Researcher: A histidine on one of the target's helices touches both chains of my starting antibody Fv. The target is a PqqD family protein from Myxococcia.

Target sequence: MGTAMPEVSDRRVPRRKDTLTHEVTDTDEVVIYDSNGPQLLVLNDMAAGIWLMIDGKRTIDDITGEIVNHVEAECATVTRDVLAFLGQLEQRKLIAWQEAT

Starting Fv: VH: QVQLVQSGAEMKKPGSSVKVSCKASGGTLNDRIVDWVRQAPGQGLEWMGGINTKDGTTKYAEKFQGRLTITADRATNTAYMELSSLRFEDTAIYYCARGLLRFIKSYYMVYWGQGTLVTVSS VL: DIVMTQSPLSLPVTPGEPASISCRSNQSLVKNGASSHLNWYLQRPGQSPQVLIYFITNRFPGVPDRFSGSGSGTDFTLKISRVEAEDVGVYYCMQSVQLPVTFGPGTKVDIK

What holds them together?

Modeller: Every structure and binding outcome here is a computed prediction, with no assay behind it. Numbering runs sequentially along each chain. HC and LC mark the antibody's heavy and light chains, and unprefixed residues are the target's.

That histidine is H70, touched by HC I104 and LC H37. HC R32 and HC R98 form salt bridges with D28, while LC CDR1 lies along G65, E66 and N69. Each mutant is compared with the template, the best design so far.

Researcher: Is HC R102F + LC A34H + LC V97F expected to raise or lower affinity?

Modeller: It is expected to raise it, and becomes the template. In CDR3, HC 102 trades a salt bridge with D45 for packing against D45, A48, G49 and L52, where small residues plausibly leave room for a ring. LC H34 keeps the alanine's contacts with G65 and E66, and LC F97 makes no lasting contact. The HC K105 salt bridge with E72 is lost. No swap can be credited alone.

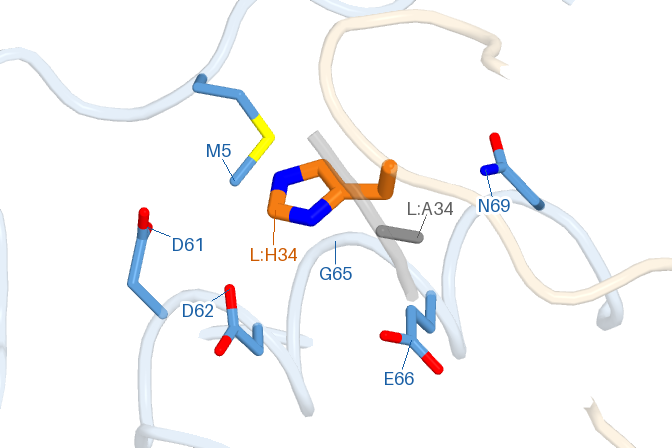
LC A34H near D62, G65 and E66, with the old side chain gray, the new one orange and target residues blue. These views use one predicted model apiece and draw its polar contacts as dashes; some don't hold up in repeat predictions, and the text doesn't count them.

Researcher: Does LC S35N + LC H37F make the antibody stick better?

Modeller: Yes, predicted binding improves, and both swaps carry forward. In CDR1, LC H37 rests on H70, whereas phenylalanine covers N69 too, so broader packing may be the benefit. LC 35 only grazes E66 either way.

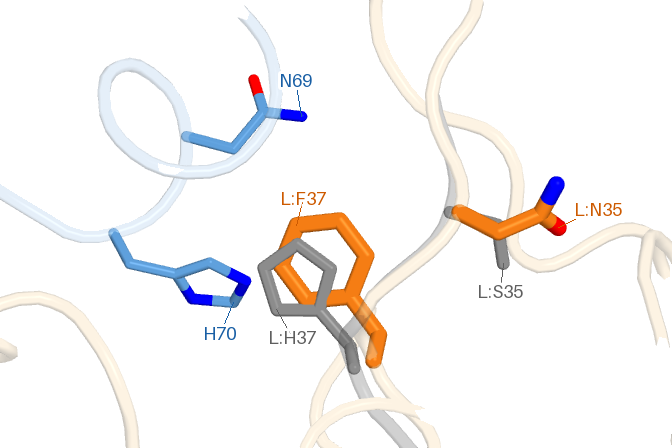
LC S35N + LC H37F, with N69 and H70.

Researcher: Does HC F102Y + LC K31T make it a less effective binder?

Modeller: Yes, it is predicted to be less effective, so the template stays. Tyrosine keeps the packing on A48, G49 and L52, touching D45 instead of D28. LC K31 packs on N69 and hydrogen-bonds to it through the backbone, but the shorter, branched threonine hardly reaches it. That loss or the added hydroxyl on HC 102 could be responsible.

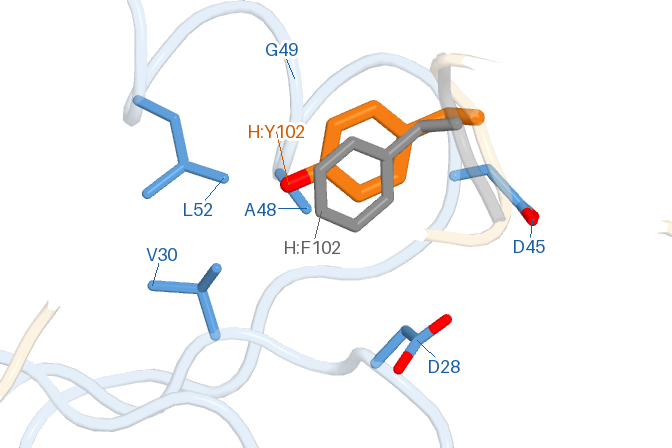
HC F102Y beside D45, A48, G49 and L52.

Researcher: How does HC L101K + HC I104N rank against the template?

Modeller: Above it in predicted binding, so it takes over. HC K101 keeps the leucine's backbone hydrogen bond and packing with D28, and its charge may suit that acidic area. HC I104 only brushes H70 and E72, while asparagine pairs backbone to backbone with H70 and bonds to the E72 backbone. This helix end seems to suit a polar partner. LC H34 also gains a hydrogen bond to D62.

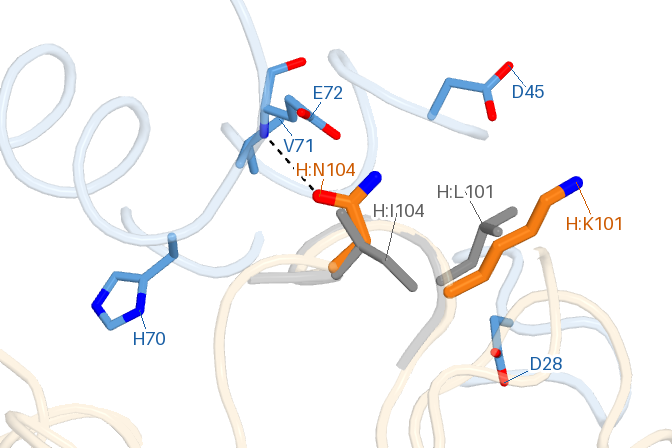
HC L101K + HC I104N, with D28, H70 and E72.

Researcher: Should HC F103L + HC S106L enhance or reduce affinity?

Modeller: A large reduction is expected, and neither swap is kept. HC F103 lies across G49, L52, M53 and H70. Leucine shifts toward M46, I67 and V71, leaving L52 and M53, while HC F102 loses M46 and I67. HC L106 touches H70 but lacks the serine's hydrogen bond to it. Both the rearranged packing and the missing bond probably matter.

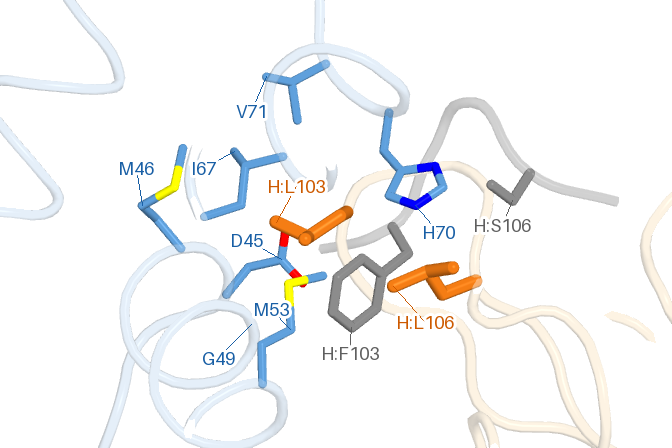
HC F103L + HC S106L among M46, G49, M53, I67 and H70.

Researcher: Is the grip any better with HC Y111L + LC S36Q?

Modeller: No, it is modelled as far worse, so both are dropped. LC S36 nestles against E66 and H70 and hydrogen-bonds to H70. Glutamine holds neither, perhaps being too long for the space. At HC 111, leucine gives up the tyrosine's faint contacts with V24, T25 and D28.

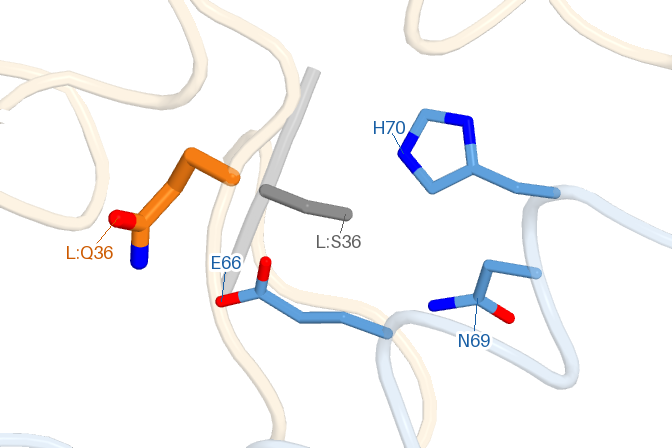
LC S36Q near E66, N69 and H70.

Researcher: Is binding impaired by LC F55H + LC T57H?

Modeller: Yes, the prediction is weaker binding, and the template stands. In CDR2, LC H55 retains the phenylalanine's packing on M53 and H70 and its backbone bond to R58. LC H57 keeps the threonine's bond to D55, adds one to R58 and packs on D55 and K57. These contacts don't explain the decline, though a polar ring may suit M53 less well.

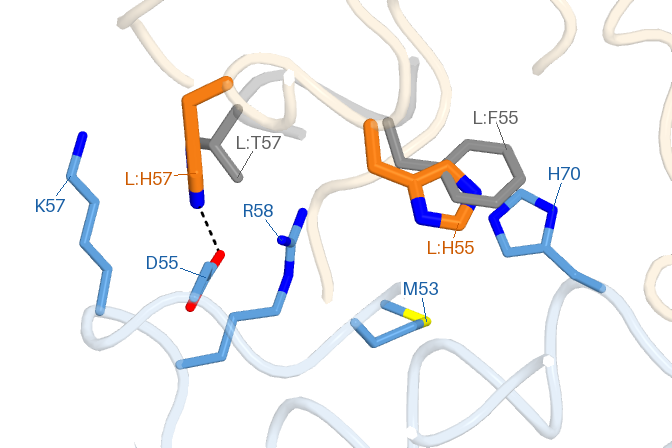
LC F55H + LC T57H, with M53, D55, K57, R58 and H70.

Researcher: Where would you place HC G99S + LC F55S?

Modeller: Far below the template in predicted binding, and it is set aside. No reliable bound arrangement emerges, so I can only infer causes. Serine removes the LC ring covering M53 and H70. HC G99 only skims D28, but a side chain there could disturb the CDR3 loop.

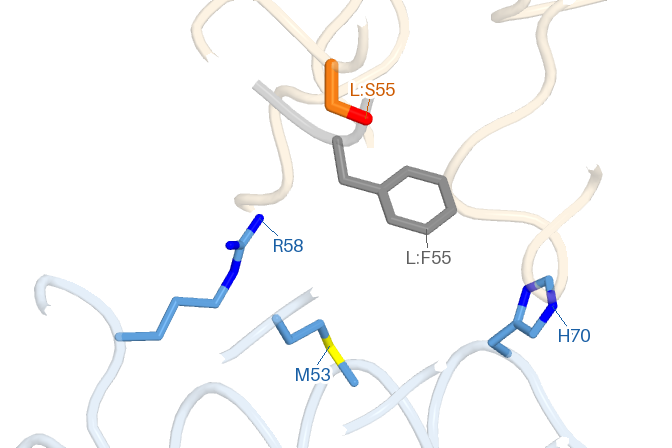
LC F55S, with M53, R58 and H70.

Researcher: Which way is affinity expected to move with HC R98K + LC H34D?

Modeller: Sharply down, with the placement on the target uncertain, so the template remains. HC R98 forms a salt bridge with D28, and lysine keeps the charge without arginine's forked hydrogen-bonding group. LC H34 packs on D61 and G65 and bonds to D62, so aspartate there might be repelled.

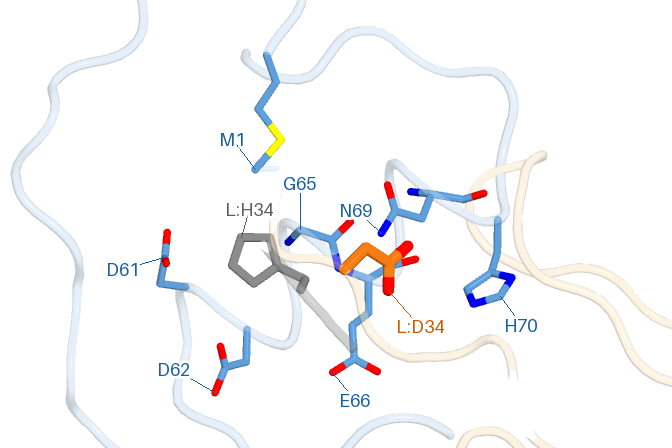
LC H34D laid onto the template's pose, near D61, D62, G65 and E66.

Researcher: Does LC F55L + LC F60L tighten binding?

Modeller: No, computed binding is worse, and neither stays. LC L55 keeps the contacts with M53, H70 and R58, but LC L60 loses the phenylalanine's hold on V24. HC F102 also drifts off M46, I67 and V71, although HC K101 gains a salt bridge with D45. Leucine may be too small to replace these rings.

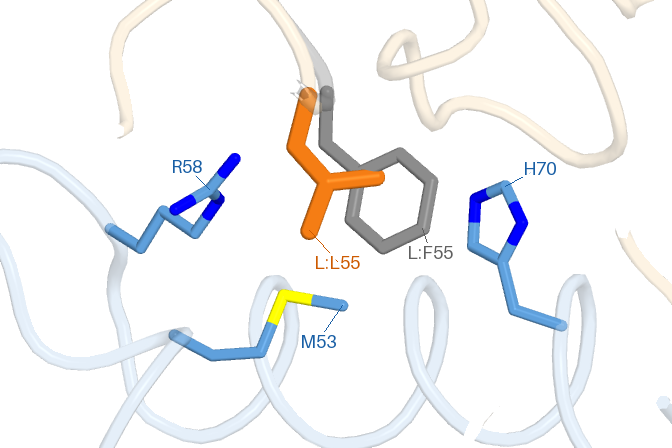
LC F55L beside M53, R58 and H70.

Researcher: Would HC R98G + HC F102V + LC S36D bind less effectively?

Modeller: Yes, far less by prediction, and it is discarded. The complex is too uncertain to read new contacts from. Glycine cannot make the salt bridge with D28, valine is small for the surface HC F102 covers from D45 to V71, and LC D36 would put an acid beside E66. Any of these could contribute.

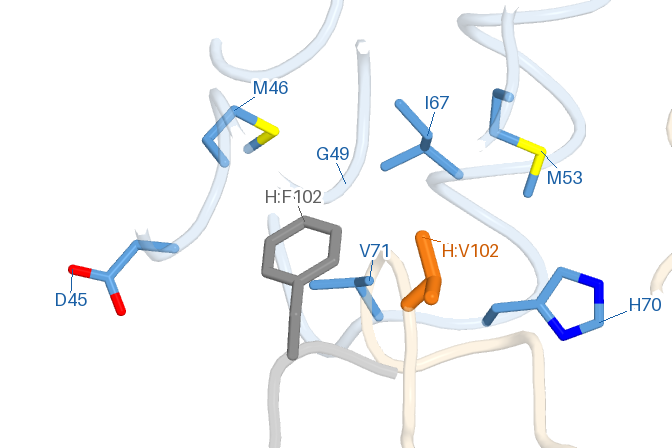
HC F102V laid onto the template's pose, with D45, M46, G49, I67 and V71.

Researcher: How does HC F103L + LC N32K + LC Y54R compare with the template?

Modeller: It ranks far below in predicted binding, without a dependable pose, and is not kept. The swaps replace the HC ring over L52 and M53, the LC asparagine bonded to N69, and a framework tyrosine that packs on L52 and bonds to its backbone. HC F103L again accompanies a steep fall, though never on its own.

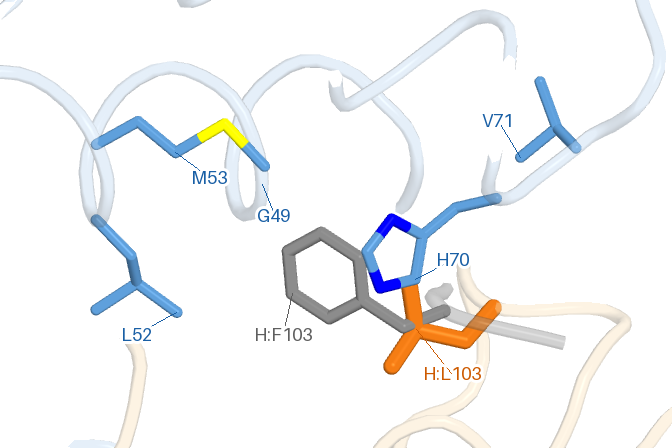
HC F103L, with G49, L52, M53 and H70.

Researcher: Do you expect HC F102Y + HC K105R + LC F37T to help or hurt affinity?

Modeller: I expect it to hurt greatly, so the template holds. HC Y102 lies toward D28, A48 and L52, away from the phenylalanine's M46, I67 and V71. HC R105 keeps the backbone pairing with H70 but loses the lysine's bond to the V68 backbone. LC T37 leaves N69 and scarcely meets H70, and the LC N32 bond to N69 disappears. Thinner cover on this helix is a plausible cause.

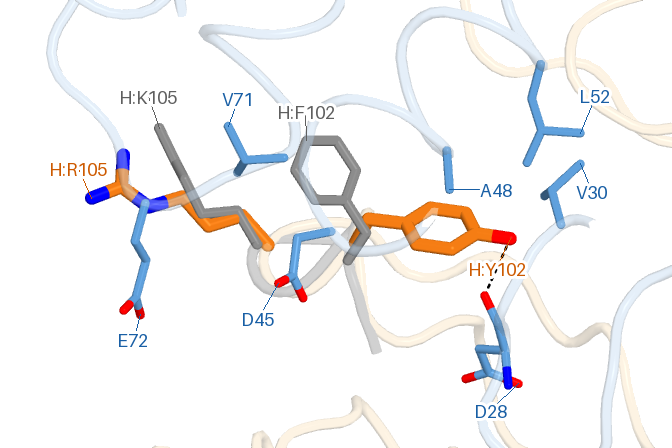
HC F102Y + HC K105R, with D28, A48, L52, V71 and E72.

Researcher: Does HC Y108N + LC F60W hold the target better?

Modeller: Yes, modelled binding improves, making this the template. LC W60 packs on V24 as phenylalanine does, perhaps covering that strand residue more fully. HC 108 has no persistent target contact before or after. LC T57 gains packing on D55 while LC H34 loses its bond to D62, so the contacts leave the cause unclear.

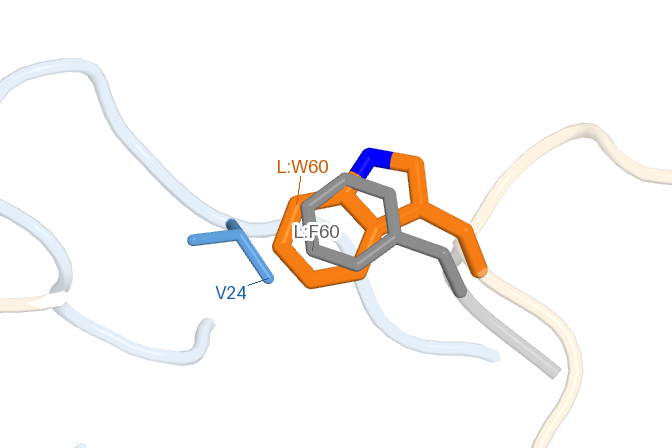
LC F60W beside V24.

Researcher: Does HC T28Y + HC L100E weaken the binder?

Modeller: Yes, it is predicted to bind less well, and both are left behind. In CDR1, HC 28 goes from grazing D26 to packing on T27. But HC L100 packs on D28, which glutamate hardly touches, possibly because like charges repel. HC R32 also loses its bond to the T27 backbone.

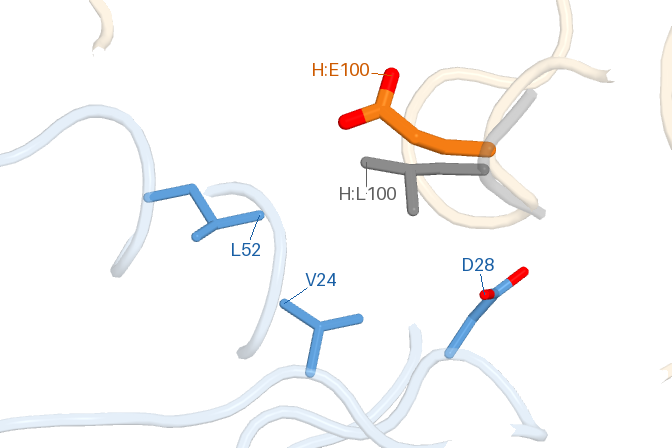
HC L100E near V24, D28 and L52.

Researcher: What rank does HC N104D + HC Y111W + LC K31R earn?

Modeller: Above the template in predicted binding, and all are kept. HC D104 preserves the backbone bonds with H70 and E72, HC W111 still only brushes V24 and D28, and LC R31 holds N69 as lysine does. LC H34 regains its bond to D62, while LC T57 loses one to R58. Such similar contacts don't account for the gain.

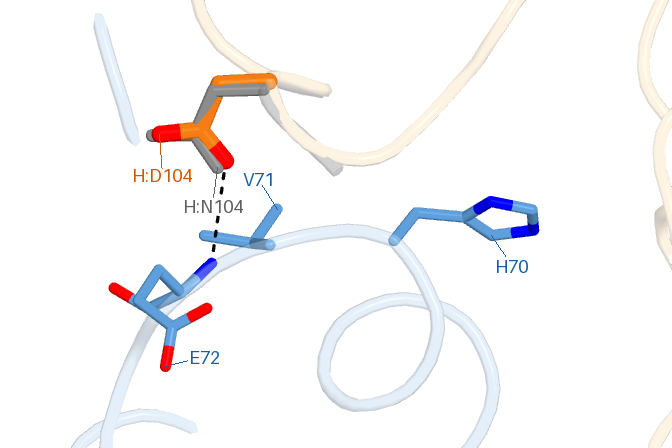
HC N104D, with H70, V71 and E72.

Researcher: Which design is best overall, and what does this target want?

Modeller: That last mutant, which has a confidently modelled interface and is predicted to bind far better than the starting Fv.

Final Fv: VH: QVQLVQSGAEMKKPGSSVKVSCKASGGTLNDRIVDWVRQAPGQGLEWMGGINTKDGTTKYAEKFQGRLTITADRATNTAYMELSSLRFEDTAIYYCARGLKFFDKSYNMVWWGQGTLVTVSS VL: DIVMTQSPLSLPVTPGEPASISCRSNQSLVRNGHNSFLNWYLQRPGQSPQVLIYFITNRWPGVPDRFSGSGSGTDFTLKISRVEAEDVGVYYCMQSFQLPVTFGPGTKVDIK

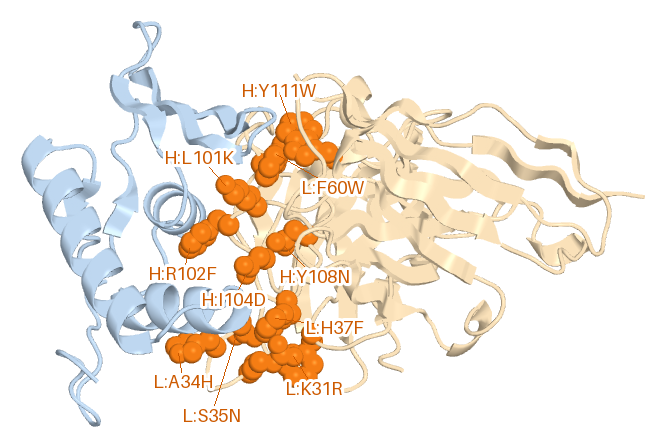
The final complex, with the target pale blue, the antibody pale orange and side chains changed from the start as orange spheres.

Modeller: The swaps come in groups, so each preference is an inference. The predictions favor phenylalanines at HC 102 and HC 103 over the helical surface around M46, G49, M53 and V71, with aromatic rings at LC 37 on N69 and H70, LC 55 on M53, and LC 60 on V24.

Around H70 they favor serines at HC 106 and LC 36, and asparagine or aspartate at HC 104 for backbone pairing. N69 suits a long basic residue at LC 31 and asparagine at LC 32, while D62 suits histidine at LC 34. D28 is best met by arginines at HC 32 and HC 98.

They argue against shrinking those rings, making HC 102 or LC 55 more polar, enlarging the serines, or placing acids against D28, D62 or E66.